The target is the RNA-binding protein KhpA from Mycobacterium tuberculosis.

Target sequence: SAVVVDAVEHLVRGIVDNPDDVRVDLITSRRGRTVEVHVHPDDLGKVIGRGGRTATALRTLVAGIGGRGIRVDVVDTDQ

Starting binder: SIAEVRRLKRAIARTKRIKIQIKPDMAKDVQDVKEEDEDEEDAREGVRQYRTLLRLALEFLNELEASLKRQLAAAEAELQ

The predicted pose of the binder on its target:
Amino acid sequence: SAVVVDAVEHLVRGIVDNPDDVRVDLITSRRGRTVEVHVHPDDLGKVIGRGGRTATALRTLVAGIGGRGIRVDVVDTDQ
Amino acid sequence: SIAEVRRLKRAIARTKRIKIQIKPDMAKDVQDVKEEDEDEEDAREGVRQYRTLLRLALEFLNELEASLKRQLAAAEAELQ
């Protein structure tokens, strides 16, 4: 729901160098629901984190707020 | 309704579990930086950003839990 999108957007904007490029969408398809996090290419590594730990924390938060089975996909906003 | 009360109780329990899962990772990451990547600016920035994310997540989860508890109290009152 909107709560999940708001939470992820707020958190990601708090840790990247280009917060104005952050976009978070909730996509529903036959594969299920996916939270897509779009960031500036220079920030992709920051959102994934060393050893994937930041992305893991985001996935844990999303599962808790929105329910199990919601995927989190981090993509850059450019090329 | 009784179903709404059940959902809210489960959501509160889940929120508490997420908070427990997140807290240990903050301490572990600080220790790793000091032992392996001393003085490397990129590693230090990565730890700072991760700690910021966890702090914001904990703050959000605390607010969510409080909101869910208020919703639960209201739902329980409507069953009277």

All structures and binding effects described here were predicted by computation, and none was measured.

Trial 1 changed the binder's Tyr50 to Trp, and predicted affinity stayed about level. On the binder's second helix, Tyr50 had rested against the target's Arg53 and Thr54. The larger ring reached Arg53 and Ala57 instead, apparently an even trade, and the starting design remained the parent.

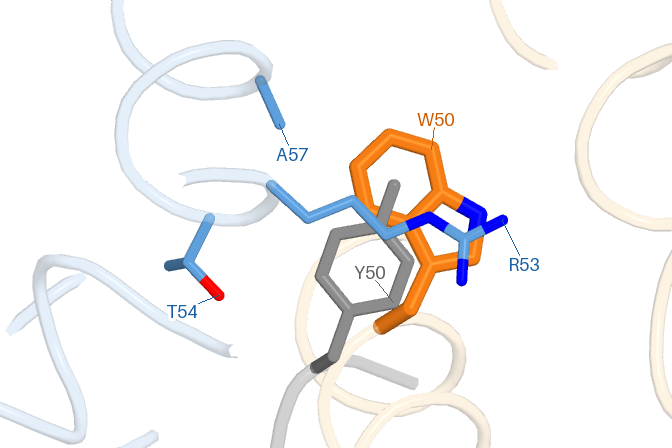
Tyr50 to Trp beside target Arg53, Thr54 and Ala57, with the old side chain gray, the new one orange and target residues blue. In every panel, a dashed line is a polar contact in that particular model; the description keeps to bonds found in a majority of the models.

Trial 2, Gly46 to Asn in the same helix, ranked slightly better and became the parent. Glycine had only grazed the target's Arg53. The new amide hydrogen-bonded to that arginine and to the backbone of Arg50 in a target loop, which may explain the small gain.

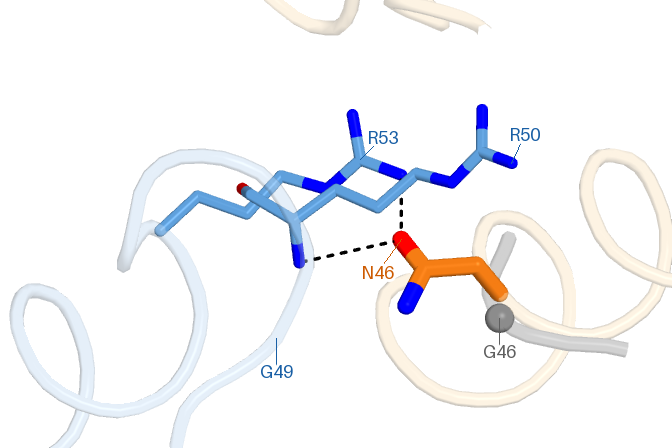
Gly46 to Asn with target Gly49, Arg50 and Arg53.

Trial 3 paired Asp29 to Val with Thr52 to Leu, and predicted affinity rose sharply. Both were kept. In the first helix, Asp29 had no steady contact in the parent, while valine brushed the target's Thr60. In the second, leucine lay against target Ile15, as threonine had. The binder's Ile22 and Met26 also gained contact with target Leu61, and its Asp37 formed a salt bridge to target Arg53. A more hydrophobic face probably seated better, but neither change was tested alone.

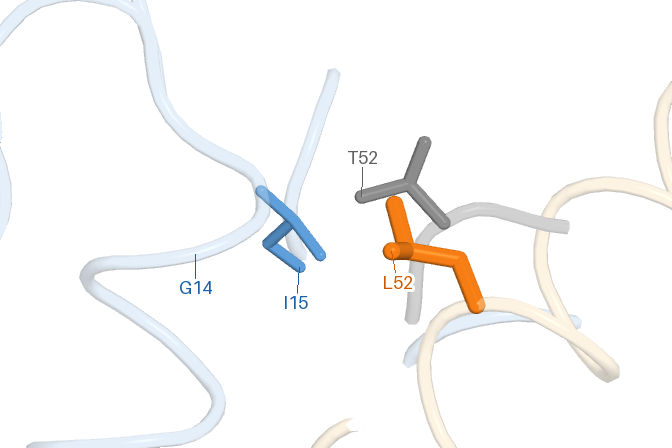
Thr52 to Leu with target Gly14 and Ile15.

Trial 4 combined Ala13 to Lys, Asn46 to Gly and Gln49 to Thr, and ranked about even, so none was kept. Position 13 made no steady contact either way. Glycine gave up the contact with target Arg53 while threonine settled against target Thr54, so a loss and a gain may have cancelled.

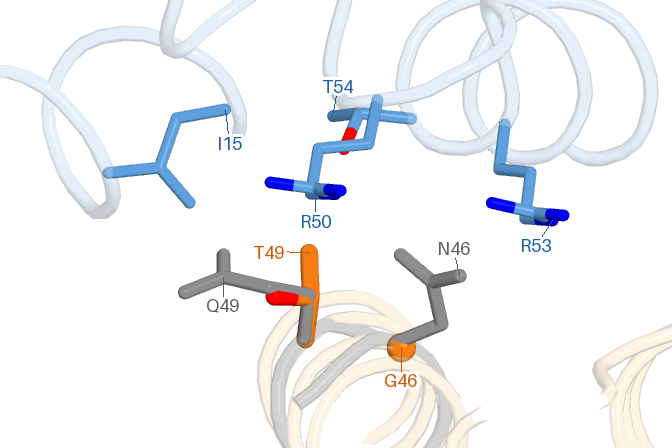
Gln49 to Thr and Asn46 to Gly with target Ile15, Arg50, Arg53 and Thr54.

In trial 5, Gln49 to Ser was predicted to weaken binding greatly and was dropped. Glutamine had lightly touched the target's Ile15 and Thr54. Serine met target Lys46 in a shifted pose, and the binder's Ile18 and Ile22 lost their contacts with target Ile65 and Leu61. Serine was perhaps too small and polar to hold this part of the second helix in place.

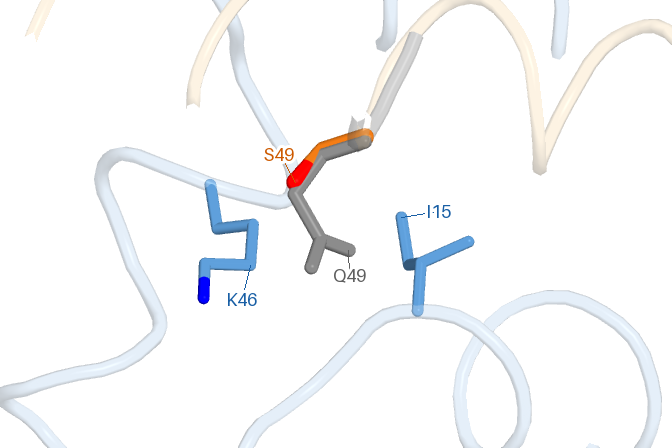
Gln49 to Ser with target Ile15 and Lys46, the old binder laid onto the new pose.

Trial 6, Val33 to Ile, ranked far worse, so valine stayed. This first-helix valine had sat against the target's Arg53, which isoleucine hardly reached, and the binder's Ile22 and Met26 both came off target Leu61. The extra methyl group may have disturbed how the helix lay in this particular parent.

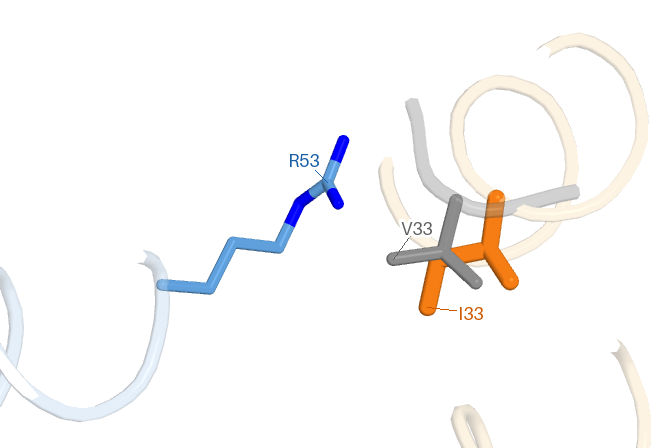
Val33 to Ile with target Arg53, the old binder laid onto the new pose.

Trial 7 shortened Glu36 to Asp, with a neutral predicted effect. Either acid, near the end of the first helix, formed a salt bridge to the target's Arg53, suggesting that charge mattered more than reach. The parent kept glutamate.

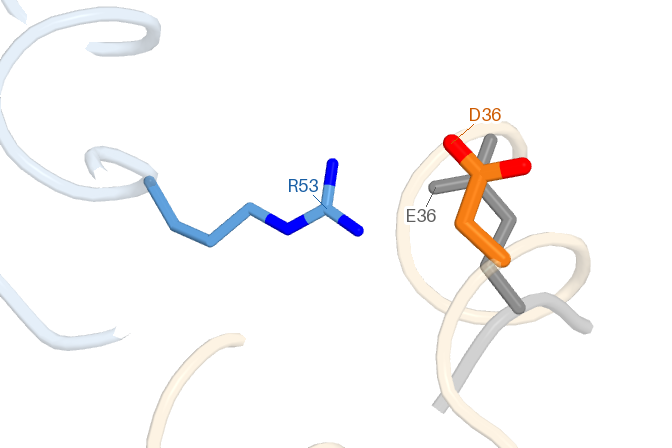
Glu36 to Asp with target Arg53.

Trial 8, Leu64 to Glu, was superior by the score and was carried forward. Both side chains, far along the second helix, only skimmed the target's Val3, so the contacts did not explain the gain.

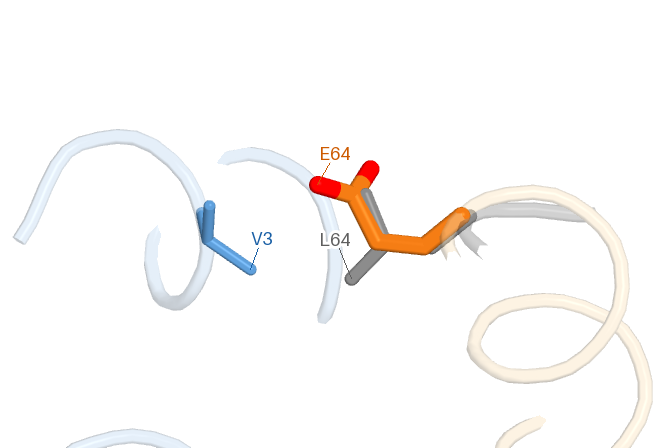
Leu64 to Glu with target Val3.

With Leu52 to Asn in trial 9, the ranking hardly moved and leucine stayed. Close packing against the target's Ile15 gave way to faint contact with Gly14 and Ile15. New contacts elsewhere, including a hydrogen bond from the binder's Gln49 to target Thr54, may have compensated.

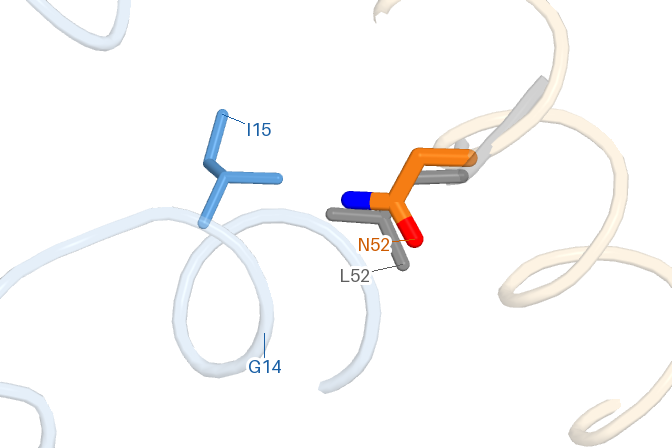
Leu52 to Asn with target Gly14 and Ile15.

Trial 10 changed Val30 to Ile and Asp37 to Glu, and predicted affinity rose slightly, making this the parent. Position 30 had no steady target contact before or after. In the binder's loop, Glu37 kept the salt bridge to target Arg53 but no longer packed against it. The contacts offered no clear reason for the gain.

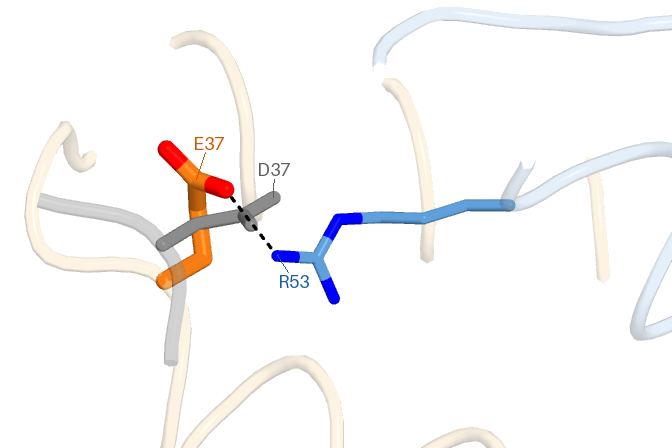
Asp37 to Glu with target Arg53.

Trial 11 brought together Tyr50 to Gln, Leu56 to His and Glu64 to Phe, and ranked level with the parent, which stayed. Glutamine preserved tyrosine's hydrogen bond to the backbone of target Arg53. Histidine, midway along the second helix, still covered the target's Leu11 and Gly14 but lost His10. Phe64 took over the contact with target Val3 from the binder's Phe60. Much of the interface thus seemed to be preserved by substitutes.

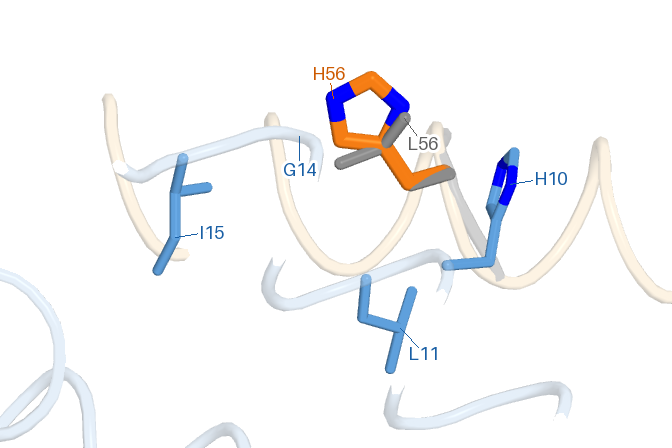
Leu56 to His with target His10, Leu11, Gly14 and Ile15.

For trial 12, Val29 to His with Leu56 to Gly, the predicted effect was strongly negative, and both were discarded. Histidine stayed against the target's Thr60 and added a hydrogen bond to it. Glycine retained the backbone hydrogen bond to target His10 but lost all of leucine's packing on His10, Leu11 and Gly14. That uncovered patch and glycine's poor helix propensity are plausible causes, though His29 may have contributed.

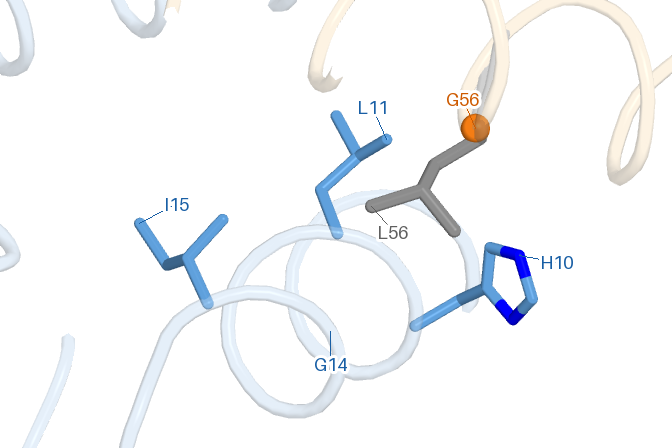
Leu56 to Gly with target His10, Leu11, Gly14 and Ile15.

Trial 13 returned Glu37 to Asp, leaving predicted affinity essentially unchanged. The salt bridge to target Arg53 survived, so this position also appeared to accept either acid. Glutamate was retained.

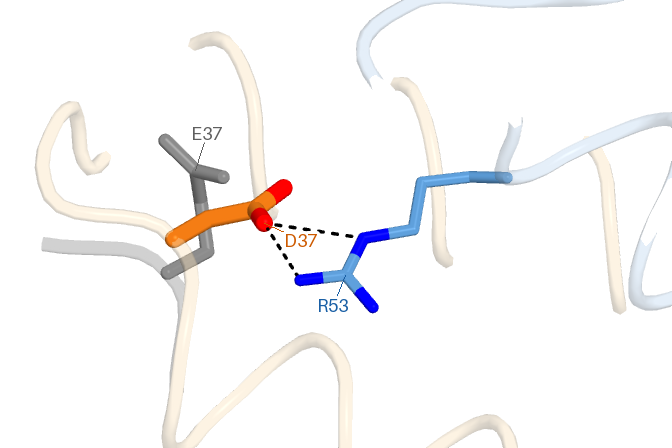
Glu37 to Asp with target Arg53.

Trial 14, Tyr50 to Trp with Leu56 to Ser, was far inferior by the score and was set aside. The binder could not be placed reliably, so its new contacts were unknown. Since Trp50 alone had been neutral in an earlier parent, suspicion fell on replacing the leucine over target Leu11 with a small polar residue.

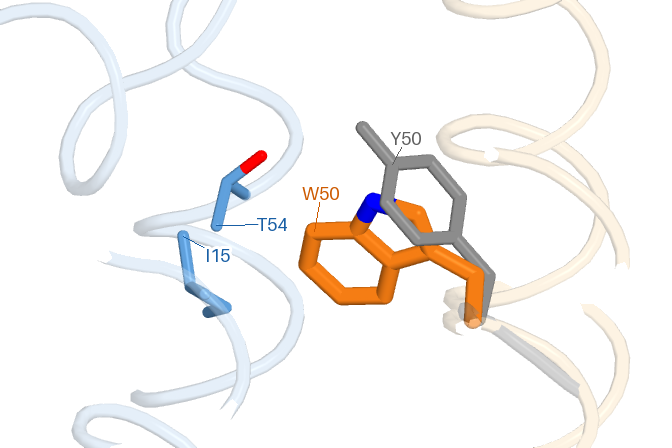
Tyr50 to Trp with target Ile15 and Thr54, the old binder laid onto the new pose.

Trial 15 tested Val33 to Ile in the current parent, and predicted affinity fell, so valine stayed. Here both residues only grazed the target's Arg53. The binder's Val29, one turn away, lost its contact with target Thr60, which could reflect a small disturbance of the first helix.

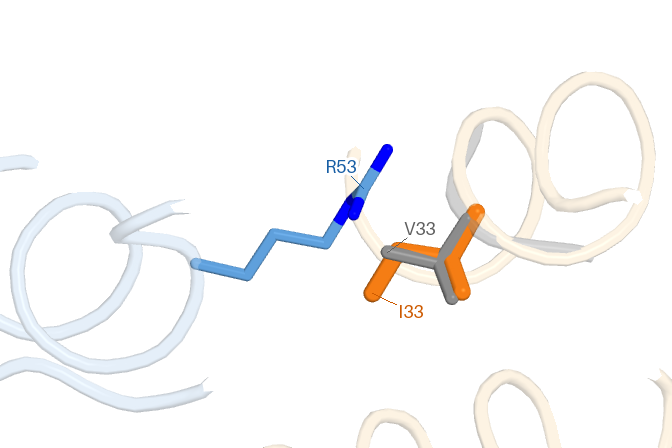
Val33 to Ile with target Arg53.

Trial 16 changed Asp42 to Trp and Asn46 to Glu, and ranked worse, leaving the parent in place. Early in the second helix, tryptophan still lay against the target's Arg50 but could not replace aspartate's salt bridge. Glu46 gained a salt bridge to target Arg53, which already had two acidic partners. Moving charge pairing away from Arg50 may have been a poor exchange, although the changes were not separated.

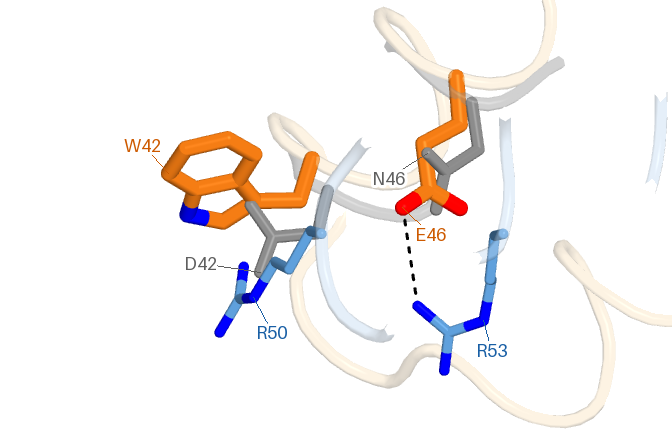
Asn46 to Glu and Asp42 to Trp with target Arg50 and Arg53.

Trial 17 combined Lys34 to Arg, Gln49 to Met and Tyr50 to Ser, and was predicted to strengthen binding. All three entered the parent. Position 34 had no steady target contact. Methionine spanned the target's Ile15 and Thr54, where glutamine had packed only against Ile15. Serine gave up tyrosine's contacts with target Arg53 and just brushed Ala57, while the binder's Asn46 regained its hydrogen bond to the target's Arg50 backbone. A flexible hydrophobic chain at 49 is an appealing explanation, but the credit belongs to the set.

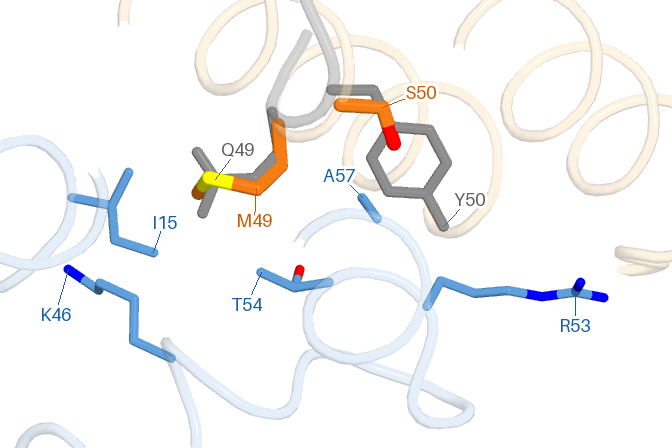
Gln49 to Met and Tyr50 to Ser with target Ile15, Lys46, Arg53, Thr54 and Ala57.

Trial 18, Lys28 to Arg with Val33 to Ile, was comparable by the score and was not adopted. Neither residue at 28 engaged the target. This time isoleucine held valine's contact with target Arg53, although the binder's Glu37 lost its salt bridge there. The cost of Ile33 therefore seemed to depend on the surrounding sequence.

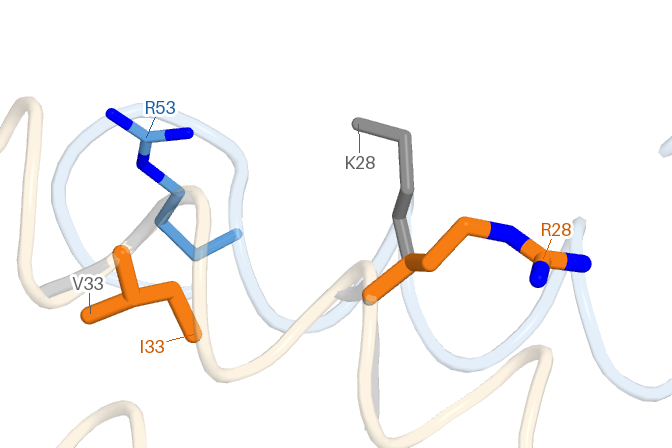
Val33 to Ile and Lys28 to Arg with target Arg53.

Trial 19 reverted Asn46 to Gly and Glu64 to Leu, with little predicted effect, and the parent stood. Glycine lost the contacts with the target's Arg50 and Arg53, and position 64 still only skimmed target Val3. A new salt bridge from the binder's Glu37 to target Arg50 may have made up the difference.

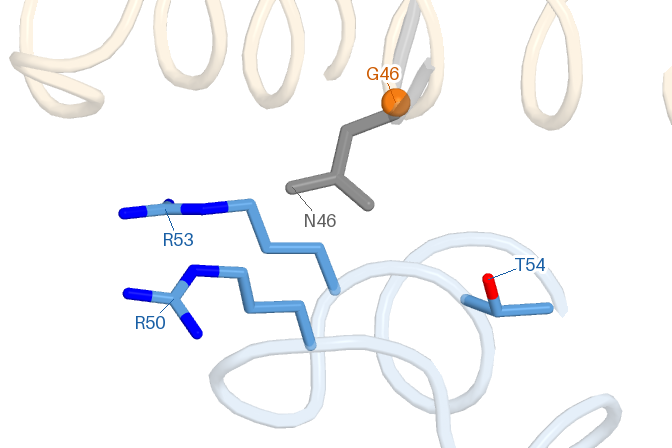
Asn46 to Gly with target Arg50, Arg53 and Thr54.

The best design overall came from trial 17 and ranked far better than the start, with a confidently predicted interface. It carried Asp29 to Val, Val30 to Ile, Lys34 to Arg, Asp37 to Glu, Gly46 to Asn, Gln49 to Met, Tyr50 to Ser, Thr52 to Leu and Leu64 to Glu.

Final binder: SIAEVRRLKRAIARTKRIKIQIKPDMAKVIQDVREEEEDEEDARENVRMSRLLLRLALEFLNEEEASLKRQLAAAEAELQ

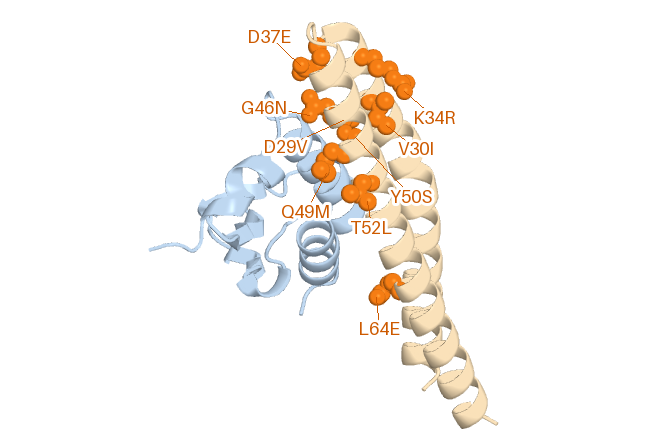
The final complex, with the target pale blue, the binder pale orange and side chains that differ from the start as orange spheres.

The predictions favored a hydrophobic face laid across the target's helices. From the binder's first helix, Ile18, Ile22, Met26 and Val29 covered the patch formed by target Ala57, Thr60, Leu61 and Ile65. From the second, Met49, Leu52 and Leu53 gathered around target Ile15, Leu56 covered target His10, Leu11 and Gly14, and Phe60 lay over target Val3, Asp6, Ala7 and His10. Hydrogen bonds from the binder's Arg14 and Glu59 reached the target's Ile65 backbone and His10, respectively.

Near the target's arginines, the predictions favored acids: either Asp or Glu at binder positions 36 and 37 for Arg53, and Asp at 42 for Arg50. Binder position 50 did not need a ring, 52 tolerated Asn, and Asn46 and Glu64 were dispensable together in the final setting. The computed results argued against serine at 49 and, in two of three settings, isoleucine at 33. Less certainly, because they came from paired changes, they also argued against glycine or serine at 56 and against giving up the acid at 42.